The target was acyl carrier protein from Pseudobdellovibrionaceae, or possibly one domain of it: MNQYSTQVVDIVNNILHEKFEVPKDALVPTANLKEDLQLDSLDFVDMFILLEQETGKNPQNVDFMKIKNLGDIYQLVSELTVQETVN

The starting binder was an antibody Fv: VH: QVQLVQSGAEVKKPGSSVKVSCKSSGGSISNQYISWVRQAPGQGLDWMGGILAVFDEEAYAQKFQGRVTISADIFSNTAYMELNSLTSEDTAVYFCARPRESLGPSIMDVWGQGTTVTVSS VL: QSALTQPPAVSGTPGQRVTISCSGSDSNFGRSSVNWYQQFPGTAPKLLIYSNNKRPSVVPDRFSGSKSGTSASLAISGLQSEDEAEYYCAAKRPGTLNNVFGGGTQLTVL

Predicted complex (target, then binder):
Amino acid sequence: MNQYSTQVVDIVNNILHEKFEVPKDALVPTANLKEDLQLDSLDFVDMFILLEQETGKNPQNVDFMKIKNLGDIYQLVSELTVQETVN
Amino acid sequence: QVQLVQSGAEVKKPGSSVKVSCKSSGGSISNQYISWVRQAPGQGLDWMGGILAVFDEEAYAQKFQGRVTISADIFSNTAYMELNSLTSEDTAVYFCARPRESLGPSIMDVWGQGTTVTVSS
Amino acid sequence: QSALTQPPAVSGTPGQRVTISCSGSDSNFGRSSVNWYQQFPGTAPKLLIYSNNKRPSVVPDRFSGSKSGTSASLAISGLQSEDEAEYYCAAKRPGTLNNVFGGGTQLTVL
């Protein structure tokens, strides 16, 4: 079951596919960001800059060491977009 | 305006070490990948390594592994490259480089003026 | 020495279109973003092309980049005498922080 909104998944997947050239069929919540998707620390910095541009939110106090799988990114973006919707 | 200003030219003896500084103005280097690139006389560009200070993470080209140390001081906004066990083959111009805003964190857009290191006996 | 191969020299006459190739020996080259740099003697390199085909606004539109799965190319249309310089490709390996430069190509304008 997909537990994330289509909007969250589309935002994240579009960045990963269009900017980092990750194949669409590799974009599953259990994919390991470093091992399966081959994203490094520079890609993470770049990805969070792009996410800030897309969401208008700066993710503060994020523990990047706890972000391992694509689903973790979906969770982070869900938390940012929920805060924006409440307003 | 972003600028990189490097320390001045150095003349070194074989077997010694050199430490080159690279001070950034116009933005923090914390989340910017600072690269070190050298160029021996009449030769091409040779990427030595880089540092991403926000993750305390460095990378080194295989050729320099074990001889080069790259570091950063966020408070002075300055990156450093130290090369040990110098030989005449290390005579070169040493550049630092960093991204400019919005091009991506690994793009070598802004370059320092270069630091000439001459190794002679 | 380099994992990126460039021809050592290319020449052209004013007004011509020239291309400079950059070939990766690594099977991961297809995922690498290729950047191109121009260098005049005695100066620091200057960014011409980033992310395979994007051009900074200060760079004239007669410079363009492209990439296929096995190679990248820098094209210079309307060649001018001031384009005489050394040109380098560079790429970052996917999954690492390591960069690599090609060996460089001397462009001579005849």

The site lay along the target's helical stretch from Ser41 to Gln53, with Phe64, Met65 and several loop residues nearby. It mixed hydrophobic side chains, such as Leu42 and Val45, with the acids Glu21, Asp40 and Asp46. Binder residues are marked HC for the heavy chain or LC for the light chain and numbered sequentially along each, while unmarked residues belong to the target. Every structure and outcome here was predicted, and none was measured. Each variant was made from the best design so far, called the parent.

The first variant carried LC Gly30→His in CDR-L1, where the glycine had no steady contact with the target. Predicted affinity was about the same, and the parent stayed. The histidine only grazed Glu21, probably too lightly to matter.

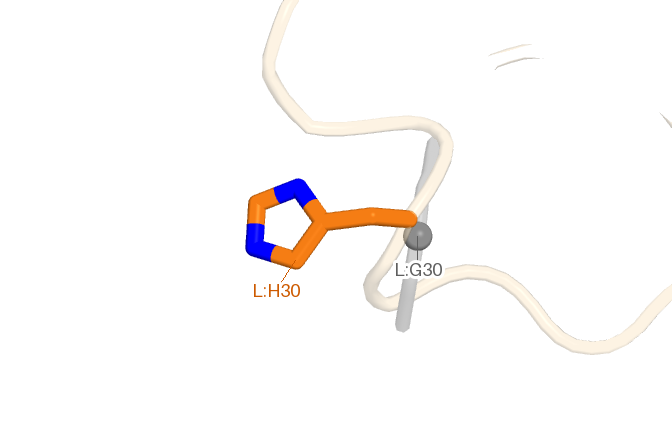
LC Gly30→His is shown with no target residue near enough to draw; in close-ups the old side chain is gray, the new one orange and target residues blue. The close-ups each come from a single predicted structure, whose polar contacts are dashed; the discussion ignores those that don't recur across predictions.

HC Tyr33→Phe removed the hydroxyl from a CDR-H1 ring that rested against Leu42. The variant performed like the parent in silico and was set aside. Phenylalanine made the same contact, which suggested that the hydroxyl contributed little.

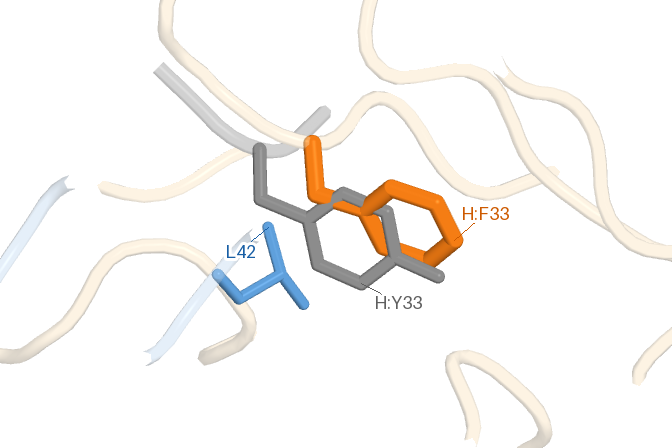
HC Tyr33→Phe is shown beside target Leu42.

HC Tyr33→Asn came together with LC Leu97→Lys in CDR-L3. Both original residues packed against Leu42. This was a poorer predicted binder and was dropped. It could not be placed reliably on the target. Surrounding a leucine with polar groups probably cost hydrophobic packing, though the two changes could not be judged separately.

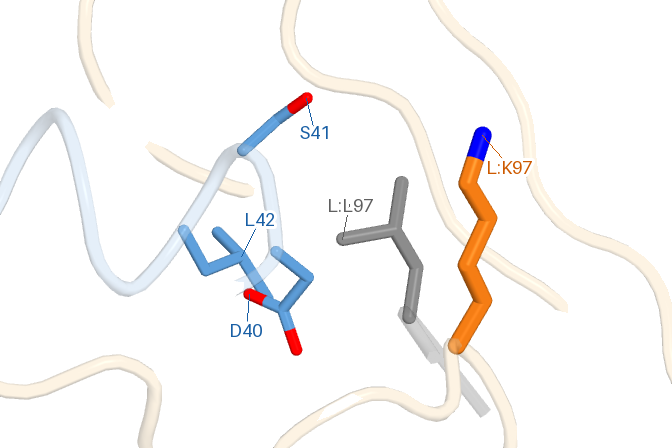
LC Leu97→Lys is overlaid on the parent's pose near target Asp40, Ser41 and Leu42.

The next variant combined HC Glu57→Ser in CDR-H2 with HC Pro105→Thr in CDR-H3. The glutamate hydrogen-bonded to Ser41, and the proline lay against Leu42, Val45 and Asp46. The pair was predicted to diminish binding and was not kept. No dependable pose emerged. Serine may have been too short to reach Ser41, or branched threonine may have fitted poorly against the helix.

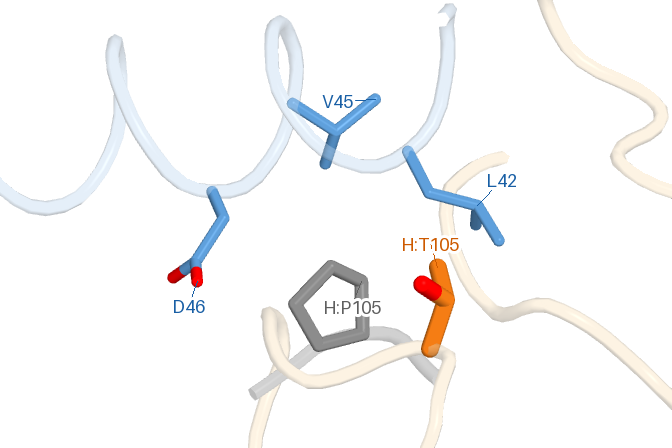
HC Pro105→Thr is overlaid on the parent's pose beside target Leu42, Val45 and Asp46.

LC Leu97→Phe, made alone, put an aromatic ring in place of a leucine that touched Leu42. It underperformed in silico, leaving the parent in place. Its binding geometry was uncertain, but hydrophobicity alone seemed insufficient here, and the position may have needed leucine's smaller size or its shape.

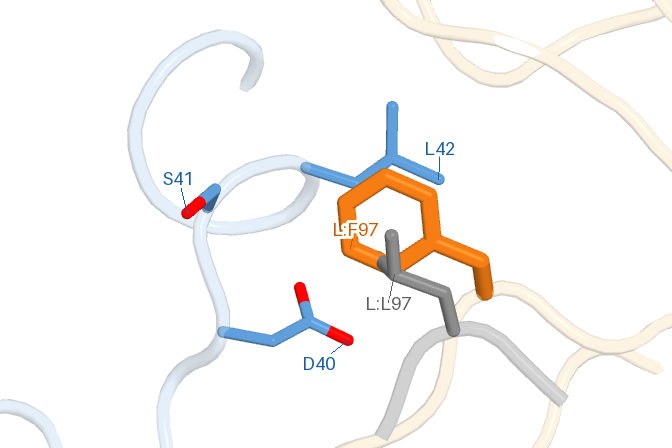
LC Leu97→Phe is shown with target Asp40, Ser41 and Leu42.

LC Arg31→Lys in CDR-L1 was paired with LC Lys54→Met in CDR-L2. The arginine brushed Gln38, while LC Lys54 had no consistent partner on the target. Predicted binding hardly moved, and neither change was retained. LC Lys31 formed a salt bridge with Glu21, and the methionine made no steady contact. An ion pair at the rim may have done little more than repay the cost of displacing water.

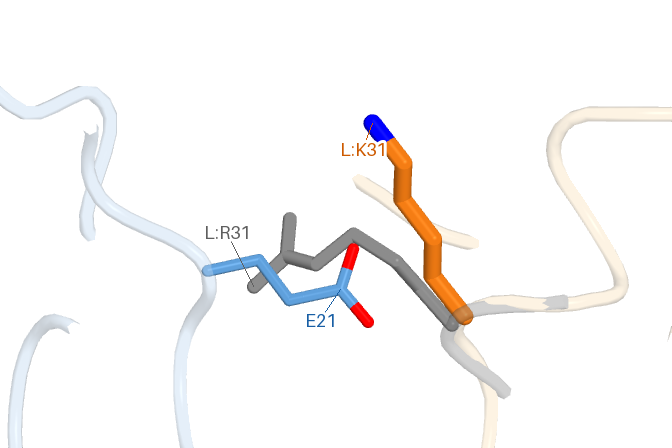
LC Arg31→Lys is shown near target Glu21, with the parent overlaid on the new pose.

HC Asn31→Gln in CDR-H1 and HC Gly104→Arg in CDR-H3 replaced residues that just reached Val45 and Asp46, respectively. The variant was about level with the parent in silico and did not replace it. Glutamine still only skimmed Val45, while arginine packed against Asp46 and formed a salt bridge with it. Again an added ion pair brought no evident gain, perhaps because it meant pinning down a flexible, well-hydrated side chain.

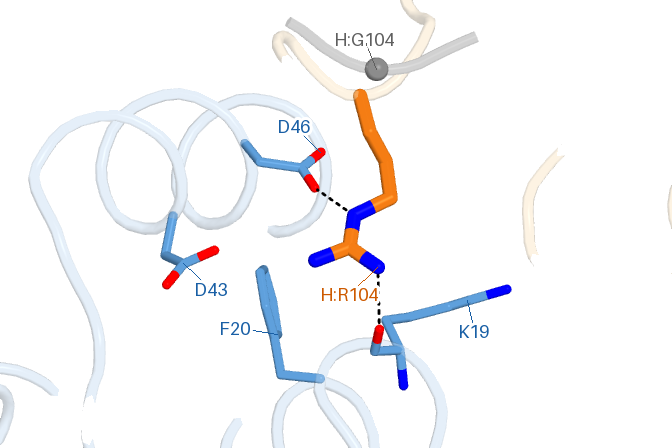
HC Gly104→Arg is shown with target Lys19, Phe20, Asp43 and Asp46.

Then came HC Leu52→Ser in CDR-H2 with LC Leu97→Arg. HC Leu52 covered Ser41, Leu42 and Val45, and LC Leu97 also met Leu42. Predicted affinity was lower, so the parent stood. The complex had no trustworthy arrangement. Trading both leucines for polar residues probably stripped cover from the hydrophobic patch, although either change could have dominated.

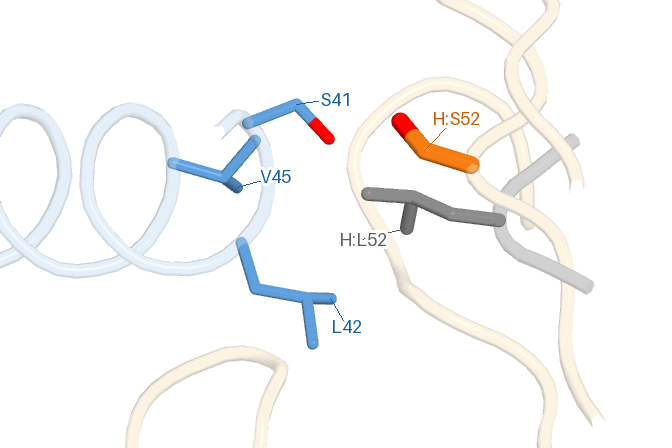
HC Leu52→Ser is shown with target Ser41, Leu42 and Val45.

HC Asn31→Arg was tried with HC Pro105→Ala. The asparagine had only a glancing contact with Val45, whereas the proline sat against Leu42, Val45 and Asp46. This variant outperformed the parent in silico and took its place. The arginine hydrogen-bonded to the backbone of Pro59 and lay against Phe64. The alanine kept the packing with Leu42 and Val45, and its backbone hydrogen-bonded to Asp46. Either could have helped: arginine has the length to reach a neighbouring loop, and alanine has the backbone NH that proline lacks.

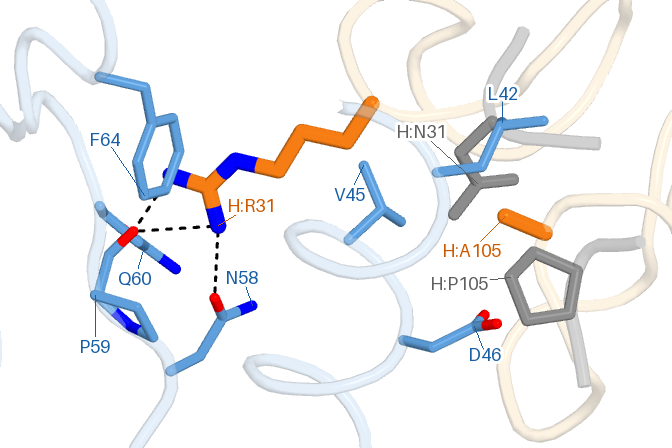
HC Pro105→Ala and HC Asn31→Arg are shown with target residues including Leu42, Val45, Asp46, Pro59 and Phe64.

On that parent, HC Ser102→Gly in CDR-H3 was combined with LC Asn99→Thr in CDR-L3. The serine lightly touched Ile49 and Gln53, and the asparagine had no stable target contact. The changes were predicted to boost binding, and both were carried forward. The glycine backbone hydrogen-bonded to Gln53, while the threonine found no regular partner. Glycine's flexibility may have let the loop settle against the helix, but an indirect contribution from LC Thr99 remained possible.

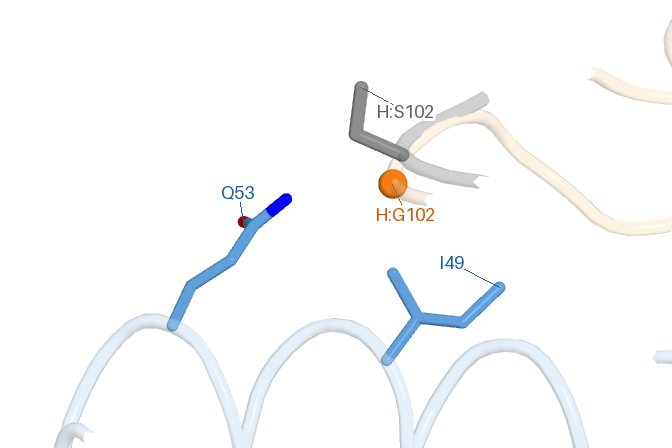
HC Ser102→Gly is shown beside target Ile49 and Gln53.

HC Gln32→Ala in CDR-H1 accompanied HC Ala105→Arg. The glutamine made no lasting target contact, while HC Ala105 packed against Leu42 and Val45 and bonded through its backbone to Asp46. The result was a poorer predicted binder, which was discarded. The new arginine formed a salt bridge with Asp46 but gave up the hydrophobic contacts and the backbone bond, and HC Ala32 gained nothing. Elsewhere, HC Arg31 lost Phe64 and a hydrogen bond it had by then made to the Val62 backbone, and HC Phe55 lost Met65. The bulky arginine may have shifted the whole interface.

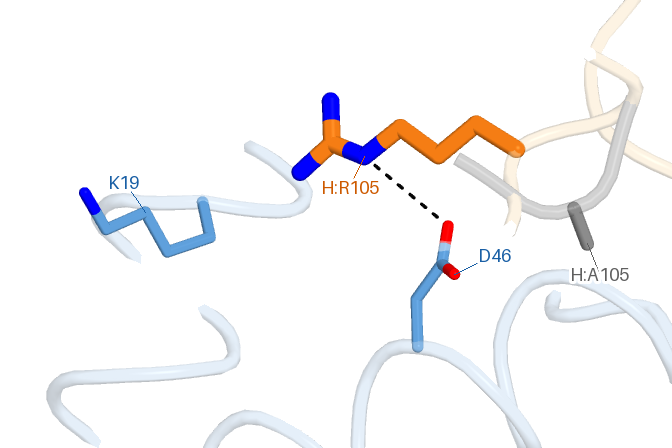
HC Ala105→Arg is shown near target Lys19 and Asp46, with the parent overlaid on the new pose.

HC Gly104→Pro put a rigid residue where glycine had brushed Asp46 and Ile49. Predicted affinity was essentially unchanged, and glycine stayed. The proline grazed only Asp46, and HC Arg31 lost its bond to the Val62 backbone. Having accepted both arginine and proline, this position appeared tolerant.

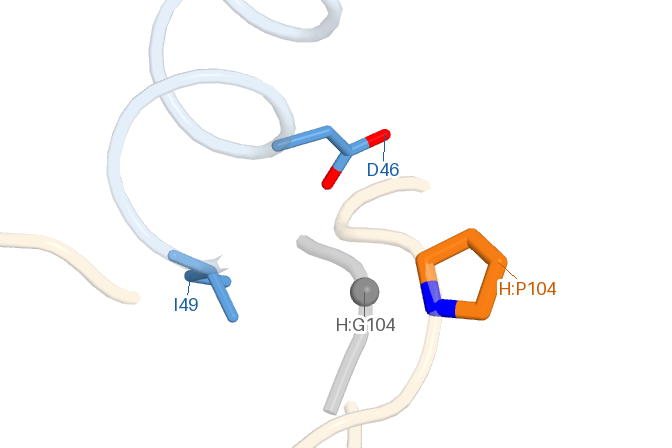
HC Gly104→Pro is shown with target Asp46 and Ile49.

HC Ala53→Pro altered a CDR-H2 residue with no steady target contact. It gave a better predicted binder, which became the parent. The proline had no such contact either, so direct interactions did not explain the gain. It may have stiffened the loop that presented HC Leu52 and HC Phe55.

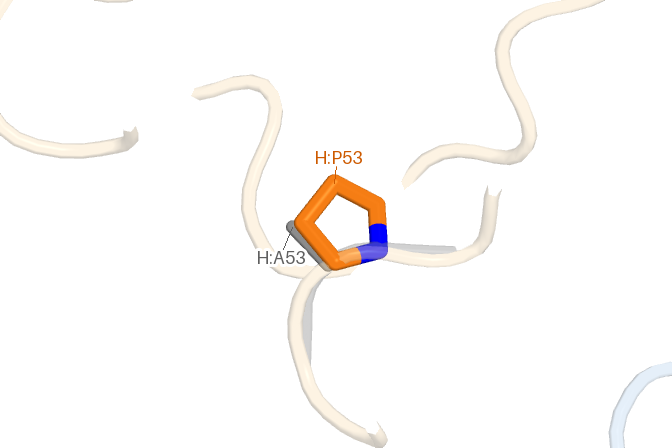
HC Ala53→Pro is shown with no target residue close enough to draw.

HC Arg31→Met was combined with HC Ala105→Arg. In this parent, HC Arg31 hydrogen-bonded to the backbones of Pro59, Gln60 and Val62 and leaned on Phe64, while HC Ala105 still met Leu42, Val45 and Asp46. Predicted affinity was far lower, and the variant was rejected. Methionine packed against Val45, Phe48 and Phe64, but its side chain could not donate hydrogen bonds. This time HC Arg105 preserved alanine's contacts and added a salt bridge to Asp46, although LC Leu97 lost a contact with Asp40. The missing bonds to the target's loop were a plausible cause, but HC Arg105 had now appeared in two unfavorable variants and could have shared the blame.

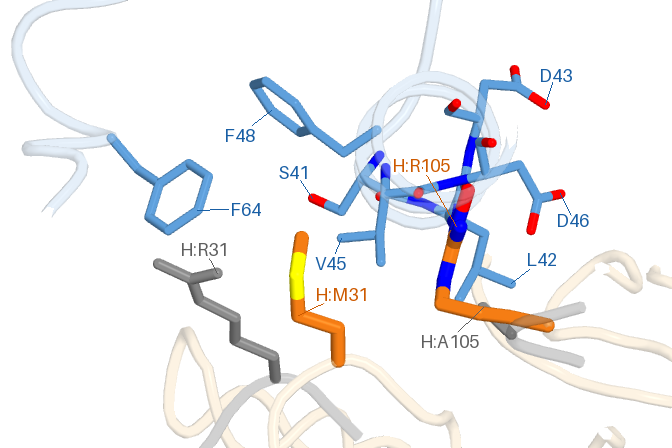
HC Ala105→Arg and HC Arg31→Met are shown with target residues including Leu42, Val45, Asp46, Phe48 and Phe64.

LC Arg31→Phe replaced a side chain that now just reached Glu21. The change made no clear difference in silico and was not adopted. The ring packed against Glu21. Since arginine, lysine and phenylalanine had all fared similarly, this position probably contributed little.

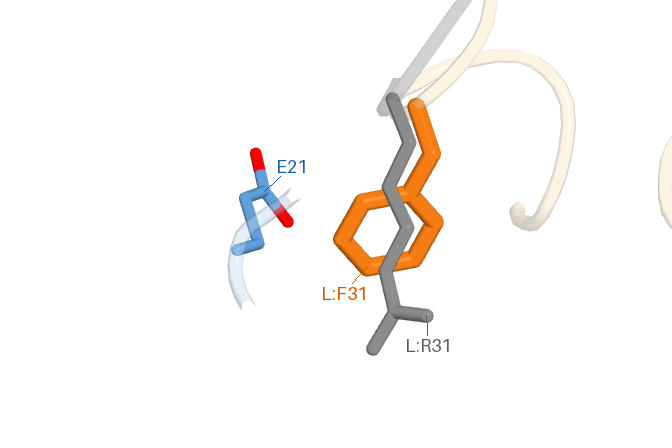
LC Arg31→Phe is shown beside target Glu21.

HC Glu57→Ser was next paired with LC Lys92→Glu in CDR-L3. HC Glu57 hydrogen-bonded to Ser41, and the lysine formed a salt bridge with Asp40 while lying against Leu42. The variant underperformed by a wide margin in silico and was dropped. No reliable pose was found. Reversing the charge beside Asp40 probably turned attraction into repulsion, perhaps compounded by loss of the Ser41 bond.

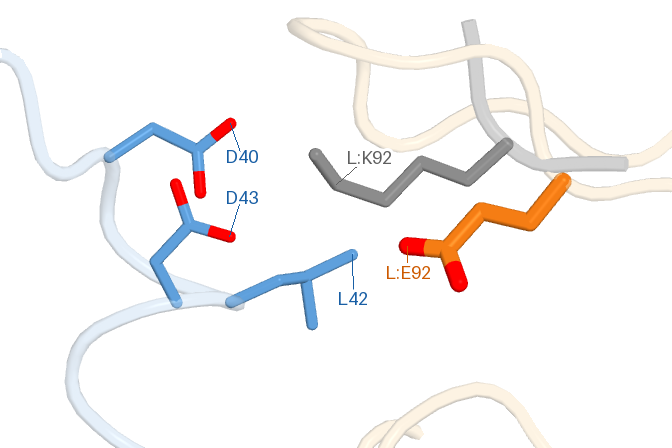
LC Lys92→Glu is shown with target Asp40, Leu42 and Asp43.

HC Ser106→Thr added a methyl group to a CDR-H3 residue that had no persistent target contact. Predicted affinity was higher, and the change was kept. Threonine made only a faint contact with Leu42, which hardly explained the result. Its branched side chain may have steadied the loop next to HC Ala105.

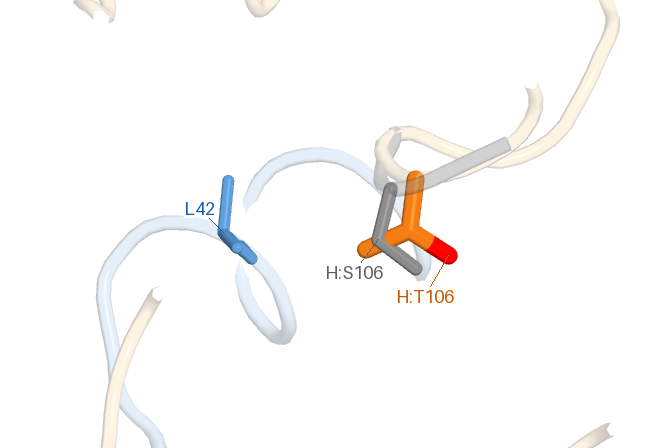
HC Ser106→Thr is shown near target Leu42.

HC Tyr33→Lys and HC Glu57→Trp replaced the ring against Leu42 and the hydrogen-bond partner of Ser41. Together they were predicted to diminish binding sharply, and the parent was retained. The variant's placement on the target was unresolved. Lysine probably put a charge against the hydrophobic patch, and tryptophan may have crowded Ser41.

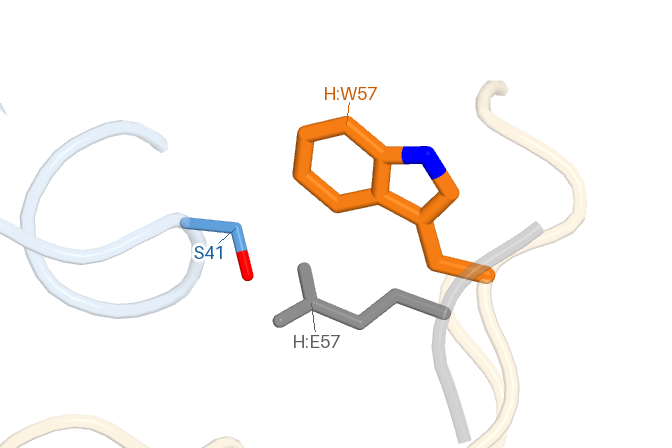
HC Glu57→Trp is shown beside target Ser41.

The best design overall carried HC Asn31→Arg, HC Ala53→Pro, HC Ser102→Gly, HC Pro105→Ala, HC Ser106→Thr and LC Asn99→Thr. It was a far better predicted binder than the starting antibody, with moderate confidence in its modelled interface.

Its sequence was: VH: QVQLVQSGAEVKKPGSSVKVSCKSSGGSISRQYISWVRQAPGQGLDWMGGILPVFDEEAYAQKFQGRVTISADIFSNTAYMELNSLTSEDTAVYFCARPREGLGATIMDVWGQGTTVTVSS VL: QSALTQPPAVSGTPGQRVTISCSGSDSNFGRSSVNWYQQFPGTAPKLLIYSNNKRPSVVPDRFSGSKSGTSASLAISGLQSEDEAEYYCAAKRPGTLNTVFGGGTQLTVL

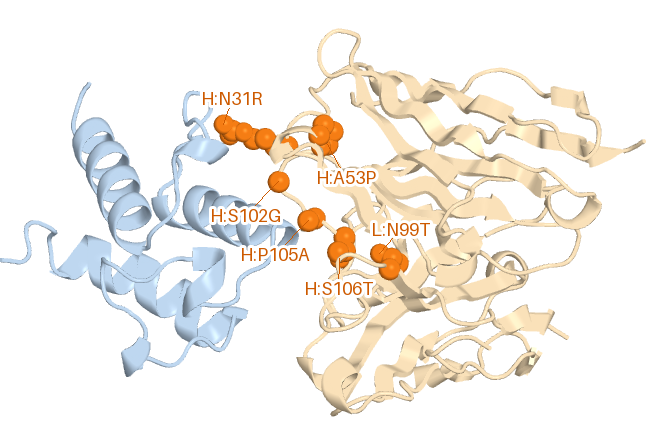
The whole final complex is shown with the target pale blue, the binder pale orange and side chains that differ from the start as orange spheres.

The predictions favored a binder that covered the target's hydrophobic patch with well-fitted nonpolar groups. That meant an aromatic ring at HC 33 and leucine at LC 97 against Leu42, with leucine at HC 52 against Ser41 and Val45. HC Val54 and HC Phe55 extended the cover to Phe64, though neither was varied. At HC 105 the favored residue was alanine, small enough to fit against Leu42 and Val45 while its backbone bonded to Asp46.

Around that core, the predictions favored arginine at HC 31 to bond with the backbone of Pro59, Gln60 and Val62, lysine at LC 92 to pair with Asp40, and glutamate at HC 57 for Ser41. Glycine at HC 102, proline at HC 53 and threonine at HC 106 may have helped by shaping the loops. Many of these preferences came from paired changes and remained inferences.

The predictions disfavored variants that put polar or charged residues in place of the hydrophobic cover, phenylalanine at LC 97, arginine at HC 105 or an acid facing Asp40. Although the site was acidic, extra salt bridges to Glu21 or Asp46 brought no evident gain in predicted affinity.